# Mutations in a nanobody against an Hsp20/alpha crystallin family protein

Target, an Hsp20/alpha crystallin family protein from Actinomycetota: MMERKRSGNQDSLQRMRQEADRLLLELTGADRVLRQASPVFRPHADVYFSKAANAMIVRMDLAGIDPTHIQLEAKERVLRVRGERHDPERADKVYQQMEIDYGYFERVITLPAVIEPAKAEARYENGFLEIMLPLPAPTGSRTIPVNVKESPGQAGGGADKGVAGPASSKGGEQ

Starting nanobody, numbered sequentially along the chain: EVQLVESGGGVVQPGGSLRLSCVASRIISSKYYMAWYRQTPGNQRDWLATISSDGDTRYADSVKGRFTVSRDNAKNTVYLQMNSLRPEDTALYYCRDLLFDYWGQGTLVTVSS

Co-folded model of the target and the binder:
């Protein structure tokens, strides 16, 4: 049975998240990491882009979770989901087959696009957690003047074309 | 859990206007993204307009300037105001809850003289 709560989890969890991101990057080349402090299970998740919403959407299978106890944190390219699935009255059960994961979970998802965390929203329904992560609105383009100082009396004046891209890199690193 | 019911479709002359409604049966919140789509026979549904939880709107180029999406949270309703209608706008119109992918059954709009 998982403990209900890990000690020291506010600041240490942020440090753990950063360590998990680093370890995941290292693991692309090796299967050598022990996850002693890792959650008991990692819920399955899909990530897709919605053209209609101009948003990344994360859909996570979290059947049986109390949604009021799910913790979500989002940054420009990262979503972290934490919580716990309790096995109620476990002492009253003699399992003949046990395949459902219980206990603490955490997913850190690196997104392929920059999102606007302040507009992130989530809804839990039918055992799924779905998280809307809108992309930033386009910022206004800026014309960057090219200052050409050559001879007396020559006015420099090329305006650069703006380069704007709220959906800037499609080549998001994982 | 969410049931969406569209209404307000009908027959209208070119240049006319219609206002479609989409009523949700259970949960209405400014936190929901809602969208309008339309479909002609044999084609996939085409996205038309989206209203965000904050009330921001987005439109497909084909309807921009003619269609307006809005919401009334007190009535659990999202609207599509369609102006300057054209025969090409003839279609079955759907609303969609963009999270969890709920769809209504559609309301038919026919634009003909």
């Amino acid at each position: 049975m998982m403990e209900r709560k890990r000690s020291g989890n506010q600041d240490s969890l942020q440090r753990m998240r950063q360590e998990a991101d680093r370890l995941l990057l290292e693991l692309t080349g090796a299967d050598r990491v022990l996850r002693q402090a890792s959650p008991v299970f990692r819920p399955h998740a899909d990530v897709y882009f919605s053209k209609a919403a101009n948003a990344m959407i994360v859909r996570m299978d979290l059947a049986g979770i109390d949604p009021t106890h799910i913790q979500l944190e989002a940054k420009e390219r990262v979503l972290r989901v934490r919580g716990e699935r309790h096995d109620p009255e476990r002492a009253d059960k003699v399992y003949q087959q046990m395949e459902i994961d219980y206990g603490y979970f955490e997913r850190v998802i690196t997104l392929p696009a920059v999102i606007e965390p302040a507009k992130a929203e989530a809804r839990y329904e039918n055992g799924f957690l779905e998280i809307m992560l809108p992309l930033p609105a386009p910022t206004g383009s800026r014309t960057i003047p090219v200052n050409v100082k050559e001879s007396p009396g020559q006015a420099g004046g090329g305006a650069d074309k703006g380069v704007a891209g709220p959906a800037s890199s499609k080549g998001g690193e994982q | 859990e969410v049931q969406l019911v569209e209404s307000g479709g009908g027959v209208v002359q070119p240049g006319g206007s219609l206002r479609l409604s989409c009523v949700a049966s259970r949960i209405i919140s400014s936190k929901y993204y809602m969208a309008w789509y339309r479909q002609t026979p044999g084609n996939q549904r085409d996205w038309l307009a989206t209203i965000s939880s904050d009330g921001d709107t987005r439109y497909a180029d084909s309807v921009k300037g003619r269609f307006t999406v809005s919401r009334d949270n007190a009535k659990n309703t999202v609207y599509l105001q369609m102006n300057s209608l054209r025969p090409e706008d003839t279609a079955l119109y759907y609303c969609r809850d963009l999270l969890f992918d709920y769809w209504g059954q559609g309301t038919l709009v026919t634009v003909s003289s």

All structures and binding effects below were predicted by a model, and experiments might show otherwise.

## Leucine 99 to phenylalanine, phenylalanine 100 to tyrosine, tyrosine 102 to proline

This triple mutation in the nanobody's CDR3 was predicted to be strongly deleterious. Phe99 kept leucine's contacts, but Tyr100 left phenylalanine's site along target Arg123, Tyr124, Glu125, Phe128 and Glu130 for target Arg59, losing a backbone hydrogen bond to Glu130. Pro102 could not replace tyrosine's hydrogen bonds to target Glu125 and Asn126.

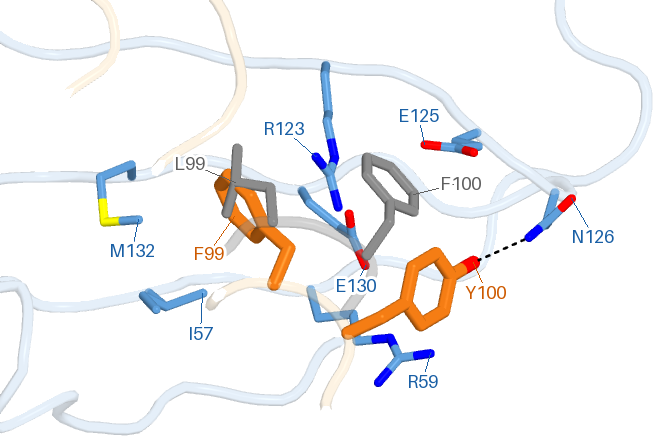
Leucine 99 to phenylalanine and phenylalanine 100 to tyrosine near target Arg59, Arg123 and Glu130, with old side chains gray, new ones orange and target residues blue. Here and below, any dashes link polar atoms that lie close in one sampled model; the text counts only contacts that most of the models share.

## Leucine 99 to valine, phenylalanine 100 to valine

With valine at both CDR3 positions, the variant was predicted to bind far more weakly than the parent, and it could not be placed reliably. Leu99 had rested on target Ile57, Arg123, Glu130 and Met132, beside Phe100. Two short side chains probably could not cover this surface.

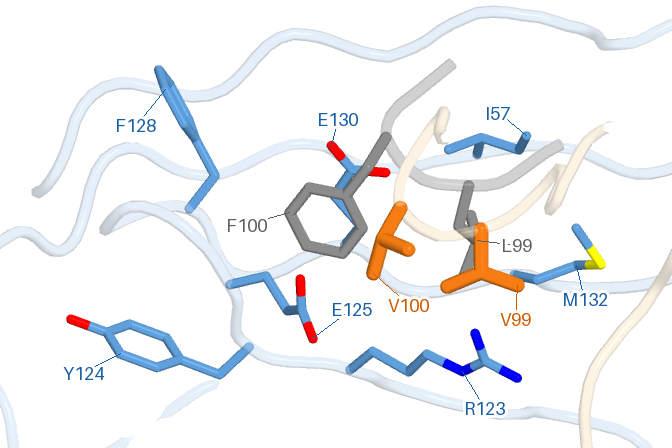
Leucine 99 and phenylalanine 100 to valine, beside target Ile57, Arg123, Phe128 and Met132.

## Aspartate 54 to isoleucine, aspartate 56 to alanine, phenylalanine 100 to alanine

These mutations in CDR2 and CDR3 were predicted to diminish binding greatly, leaving no dependable model of the complex. Asp54 had only grazed target Lys119, but Asp56 had formed a salt bridge with it. Losing that charge pair, the Phe100 ring, or both could explain the result.

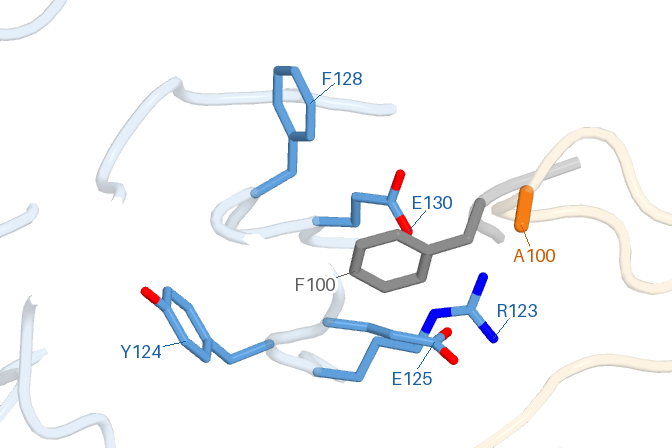
Phenylalanine 100 to alanine, beside target Arg123, Tyr124 and Phe128.

## Arginine 58 to leucine, leucine 98 to methionine, tyrosine 102 to asparagine

Much weaker binding was predicted for this combination, whose orientation remained uncertain. In the parent's CDR2, Arg58 hydrogen-bonded to the backbone of target Lys51 and Ala52, which a leucine side chain cannot do. The CDR3 mutations may also have disturbed Leu98's packing on target Ala52 and Ala53 and Tyr102's hydrogen bonds.

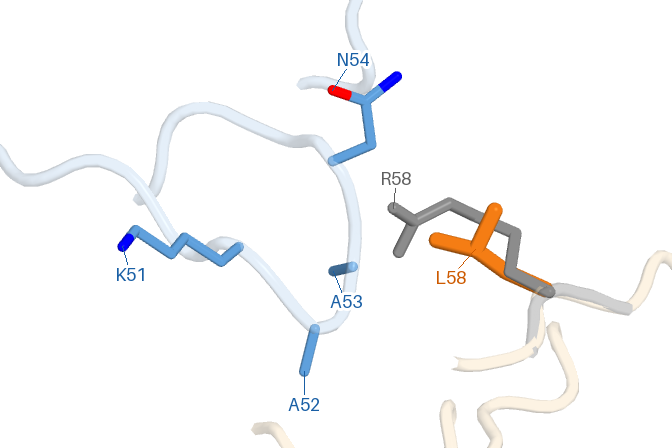
Arginine 58 to leucine, overlaid on the parent's pose near target Lys51, Ala52 and Asn54.

## Threonine 50 to methionine

Methionine at this CDR2 position was predicted to be highly deleterious. Thr50 had both packed against target Ala52 and hydrogen-bonded to its backbone, whereas Met50 only brushed it. The site appeared to suit a short side chain with a hydroxyl.

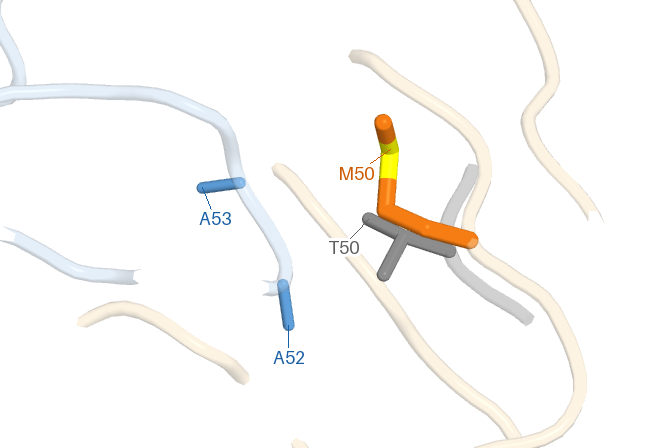
Threonine 50 to methionine, beside target Ala52 and Ala53.

## Threonine 50 to arginine, serine 53 to glycine, tyrosine 102 to valine

This variant, altered in CDR2 and CDR3, was predicted to bind far more weakly and had no reliable placement. All three original side chains had made hydrogen bonds, with Ser53 reaching target Glu121. Arginine, like methionine, may have been too long for position 50, although its effect was not isolated.

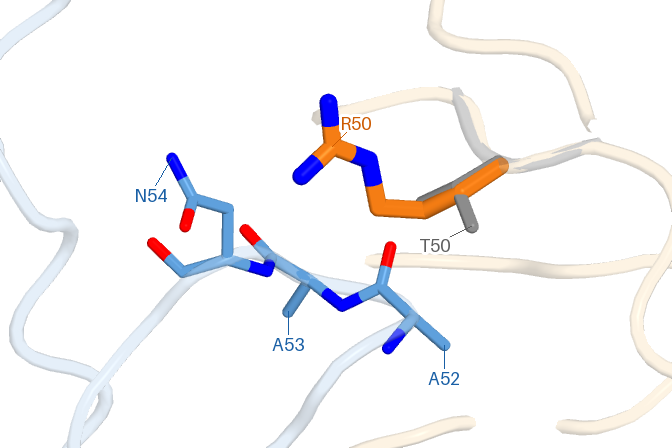
Threonine 50 to arginine, overlaid on the parent's pose near target Ala52, Ala53 and Asn54.

## Tyrosine 33 to glutamate

Glutamate at this CDR1 position was predicted to diminish binding sharply, and no convincing complex emerged. Tyr33 had lain against target Ala53 and Met132. A carboxylate probably made a poor substitute for a ring on these nonpolar residues.

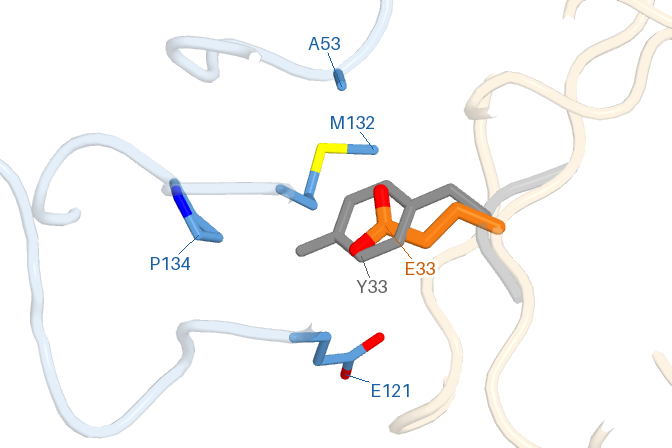
Tyrosine 33 to glutamate, overlaid on the parent's pose near target Ala53, Glu121 and Met132.

## Leucine 99 to phenylalanine

On its own, this CDR3 mutation was predicted to boost binding, and the variant became the parent. Phe99 gave up target Ile57, kept Arg123, Glu130 and Met132, and added Glu121 and Ala122. The broad ring seemed to cover the target strand better, suggesting that the first variant had suffered from its mutations at 100 or 102.

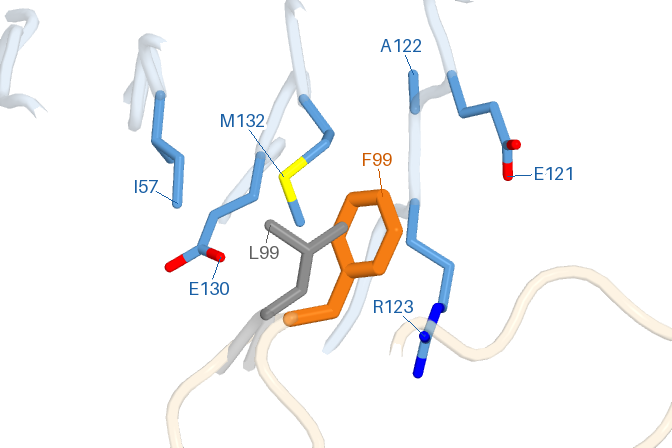
Leucine 99 to phenylalanine, among target Glu121, Ala122, Arg123 and Met132.

## Isoleucine 28 to threonine, serine 53 to glycine

The pair was predicted to be beneficial, and both mutations were carried forward. Neither residue at position 28 in CDR1 touched the target consistently. In CDR2, Gly53 hydrogen-bonded to target Glu121 through its backbone, replacing serine's bond. The nanobody shifted so that Tyr33 and the Asp54 backbone also engaged Glu121, perhaps because glycine allowed a closer approach.

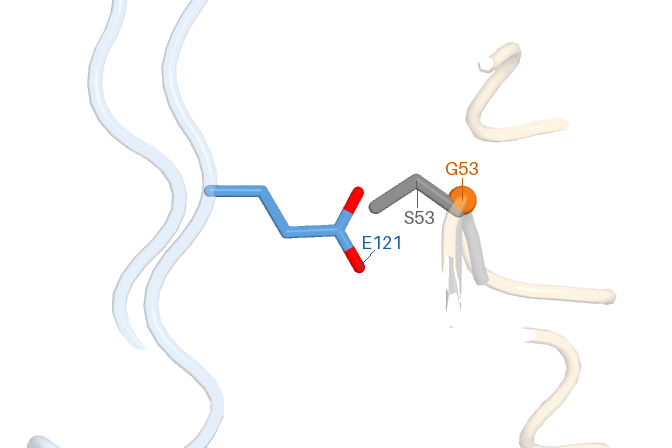
Serine 53 to glycine beside target Glu121, with the earlier nanobody overlaid on the new pose.

## Serine 30 to glycine, methionine 34 to isoleucine, aspartate 54 to glycine

Carrying these three mutations, the variant was predicted to bind more tightly and replaced the parent. In CDR2, Gly54 kept the backbone bond to target Glu121 while removing a nearby negative charge, plausibly relieving repulsion. In CDR1, Gly30 made glancing contact with target Ala122 and Arg123, and position 34 stayed off the interface. Arg58 also gained packing on target Ala53, and Phe99 a backbone bond to target Arg123. Individual contributions were not separated.

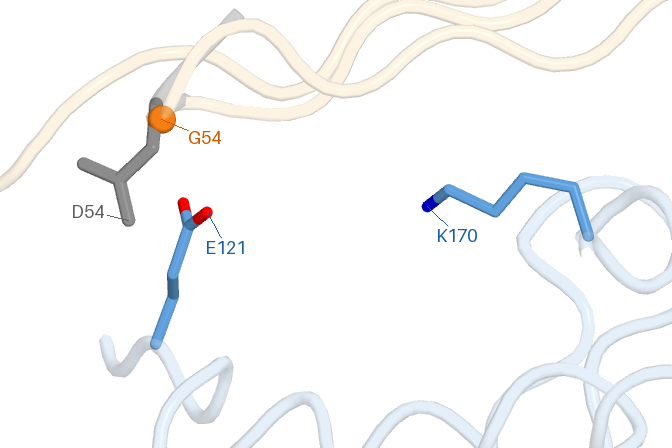
Aspartate 54 to glycine, near target Glu121 and Lys170.

## Aspartate 56 to arginine, phenylalanine 99 to valine

Together these mutations were predicted to be strongly deleterious, so the parent was kept. Arg56 in CDR2 turned the salt bridge with target Lys119 into a meeting of like charges. Val99 in CDR3 reached only target Glu130 and Met132, losing Glu121 through Arg123. Either change could have been costly.

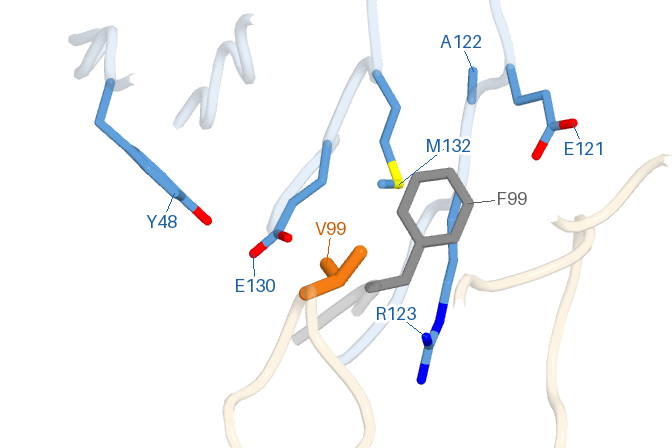
Phenylalanine 99 to valine, near target Glu121, Arg123, Glu130 and Met132.

## Threonine 28 to isoleucine, tyrosine 59 to leucine

This pair was predicted to be neutral and was not retained. Ile28 packed on target Arg123, where threonine had skimmed Tyr124 and Glu125. Leu59 in CDR2 lost a marginal contact with target Glu173, and Arg58 left target Ala53. Restoring isoleucine at no evident cost hinted that Gly53 had driven the earlier predicted gain.

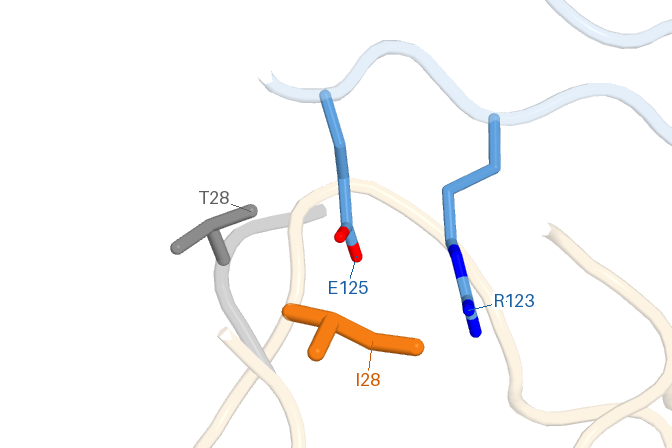
Threonine 28 to isoleucine near target Arg123 and Glu125, with the earlier nanobody overlaid on the new pose.

## Tyrosine 33 to tryptophan

Tryptophan at this CDR1 position was predicted to leave binding essentially unchanged, and tyrosine was kept. The larger ring preserved tyrosine's packing, reached target Pro134 and hydrogen-bonded to target Glu121. However, Gly53 and Gly54 lost their bonds to Glu121, and Arg58 its contact with target Ala53, so gains and losses apparently cancelled.

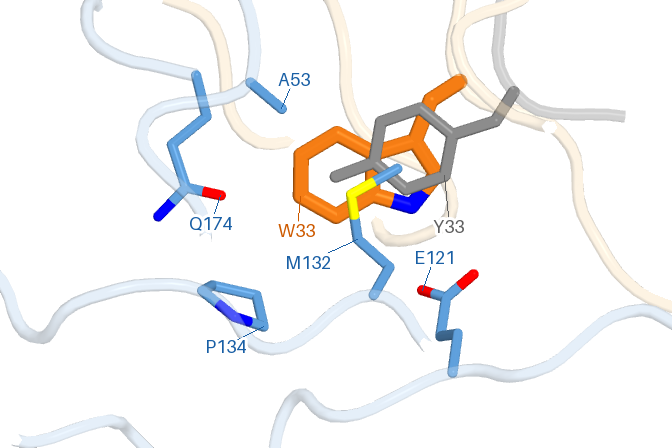
Tyrosine 33 to tryptophan, among target Ala53, Glu121, Met132 and Pro134.

## Glycine 54 to alanine, leucine 98 to aspartate

The double variant was predicted to bind much more weakly than the parent. Ala54 in CDR2 lost the backbone bond to target Glu121, and Asp98 in CDR3 made only faint contacts where leucine had packed on target Ala52 and Ala53. A charge probably suited those methyl groups poorly.

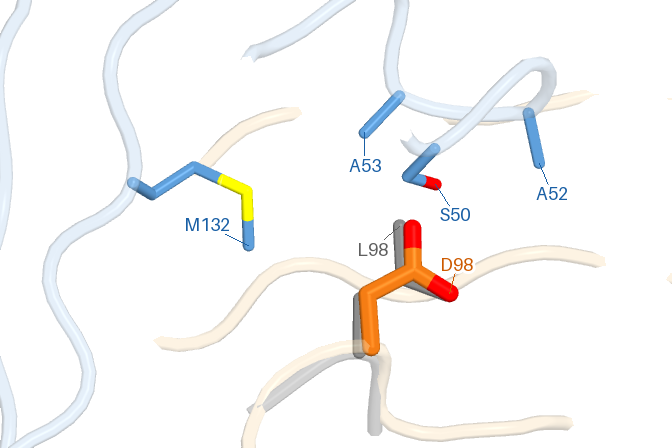
Leucine 98 to aspartate, near target Ala52, Ala53 and Met132.

## Arginine 58 to valine, leucine 98 to phenylalanine, phenylalanine 99 to histidine

These mutations were predicted to diminish binding substantially. Val58 in CDR2 lacked arginine's bonds to the target backbone. In CDR3, Phe98 added target Met132, while His99 hydrogen-bonded to target Glu130 but lost Glu121 and Ala122. Neighboring Phe100 lost target Tyr124 and Glu130, suggesting that the loop sat less well.

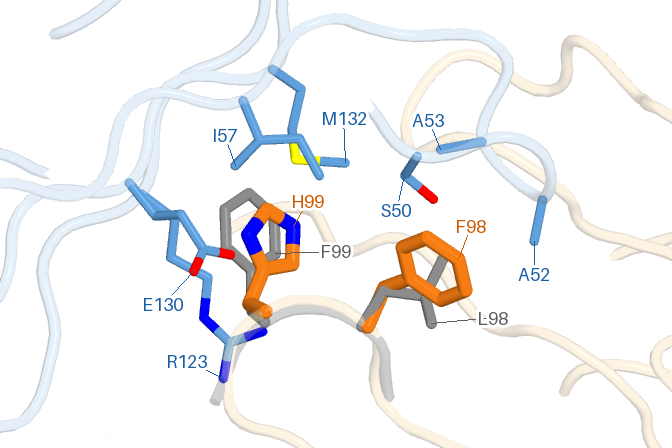
Leucine 98 to phenylalanine and phenylalanine 99 to histidine near target Ala53, Glu130 and Met132, with the earlier nanobody overlaid on the new pose.

## Aspartate 97 to proline, leucine 98 to phenylalanine

This CDR3 pair was predicted to be severely deleterious and gave no trustworthy binding orientation. Proline removed Asp97's salt bridge with target Arg123 and may have distorted the loop. Phenylalanine's separate effect at position 98 remained unknown.

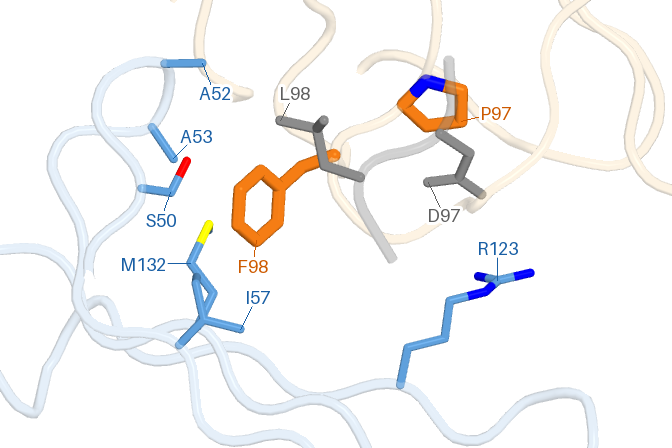
Aspartate 97 to proline and leucine 98 to phenylalanine, near target Ala52, Ala53 and Arg123.

## What the predictions favored

The best design carried Thr28, Gly30, Ile34, Gly53, Gly54 and Phe99. Its interface was modelled with confidence, and it was predicted to bind far more tightly than the starting nanobody.

Final sequence: EVQLVESGGGVVQPGGSLRLSCVASRITSGKYYIAWYRQTPGNQRDWLATISGGGDTRYADSVKGRFTVSRDNAKNTVYLQMNSLRPEDTALYYCRDLFFDYWGQGTLVTVSS

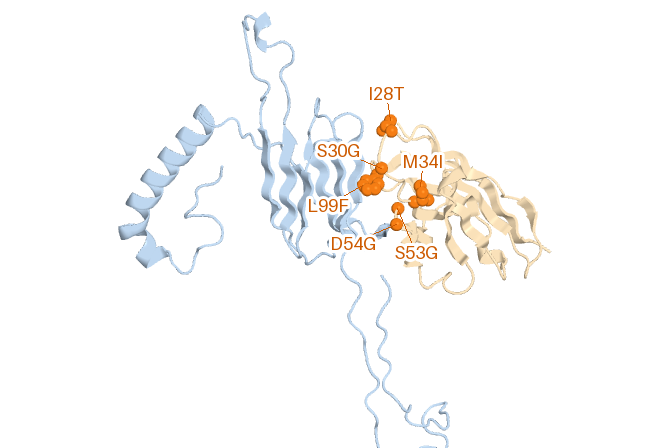
The final complex, with the target pale blue, the nanobody pale orange and side chains that differ from the start as orange spheres.

The predictions favored phenylalanines at nanobody positions 99 and 100, covering the target strands from Glu121 to Met132, and an aromatic ring at 33. Against the target's Lys51–Ala53 helix, they favored Thr50 and Arg58 for hydrogen bonds to the backbone and Leu98 for nonpolar packing. Glycines at 53 and 54 offered backbone bonds to target Glu121, Asp56 and Asp97 paired with target Lys119 and Arg123, and Tyr102 hydrogen-bonded to target Glu125.

The clearest changes to avoid were a long side chain at 50 and an acid at 33. Smaller residues at 58, 99 or 100, a charge at 98 and loss of either salt bridge were also disfavored, though only in combination with other mutations.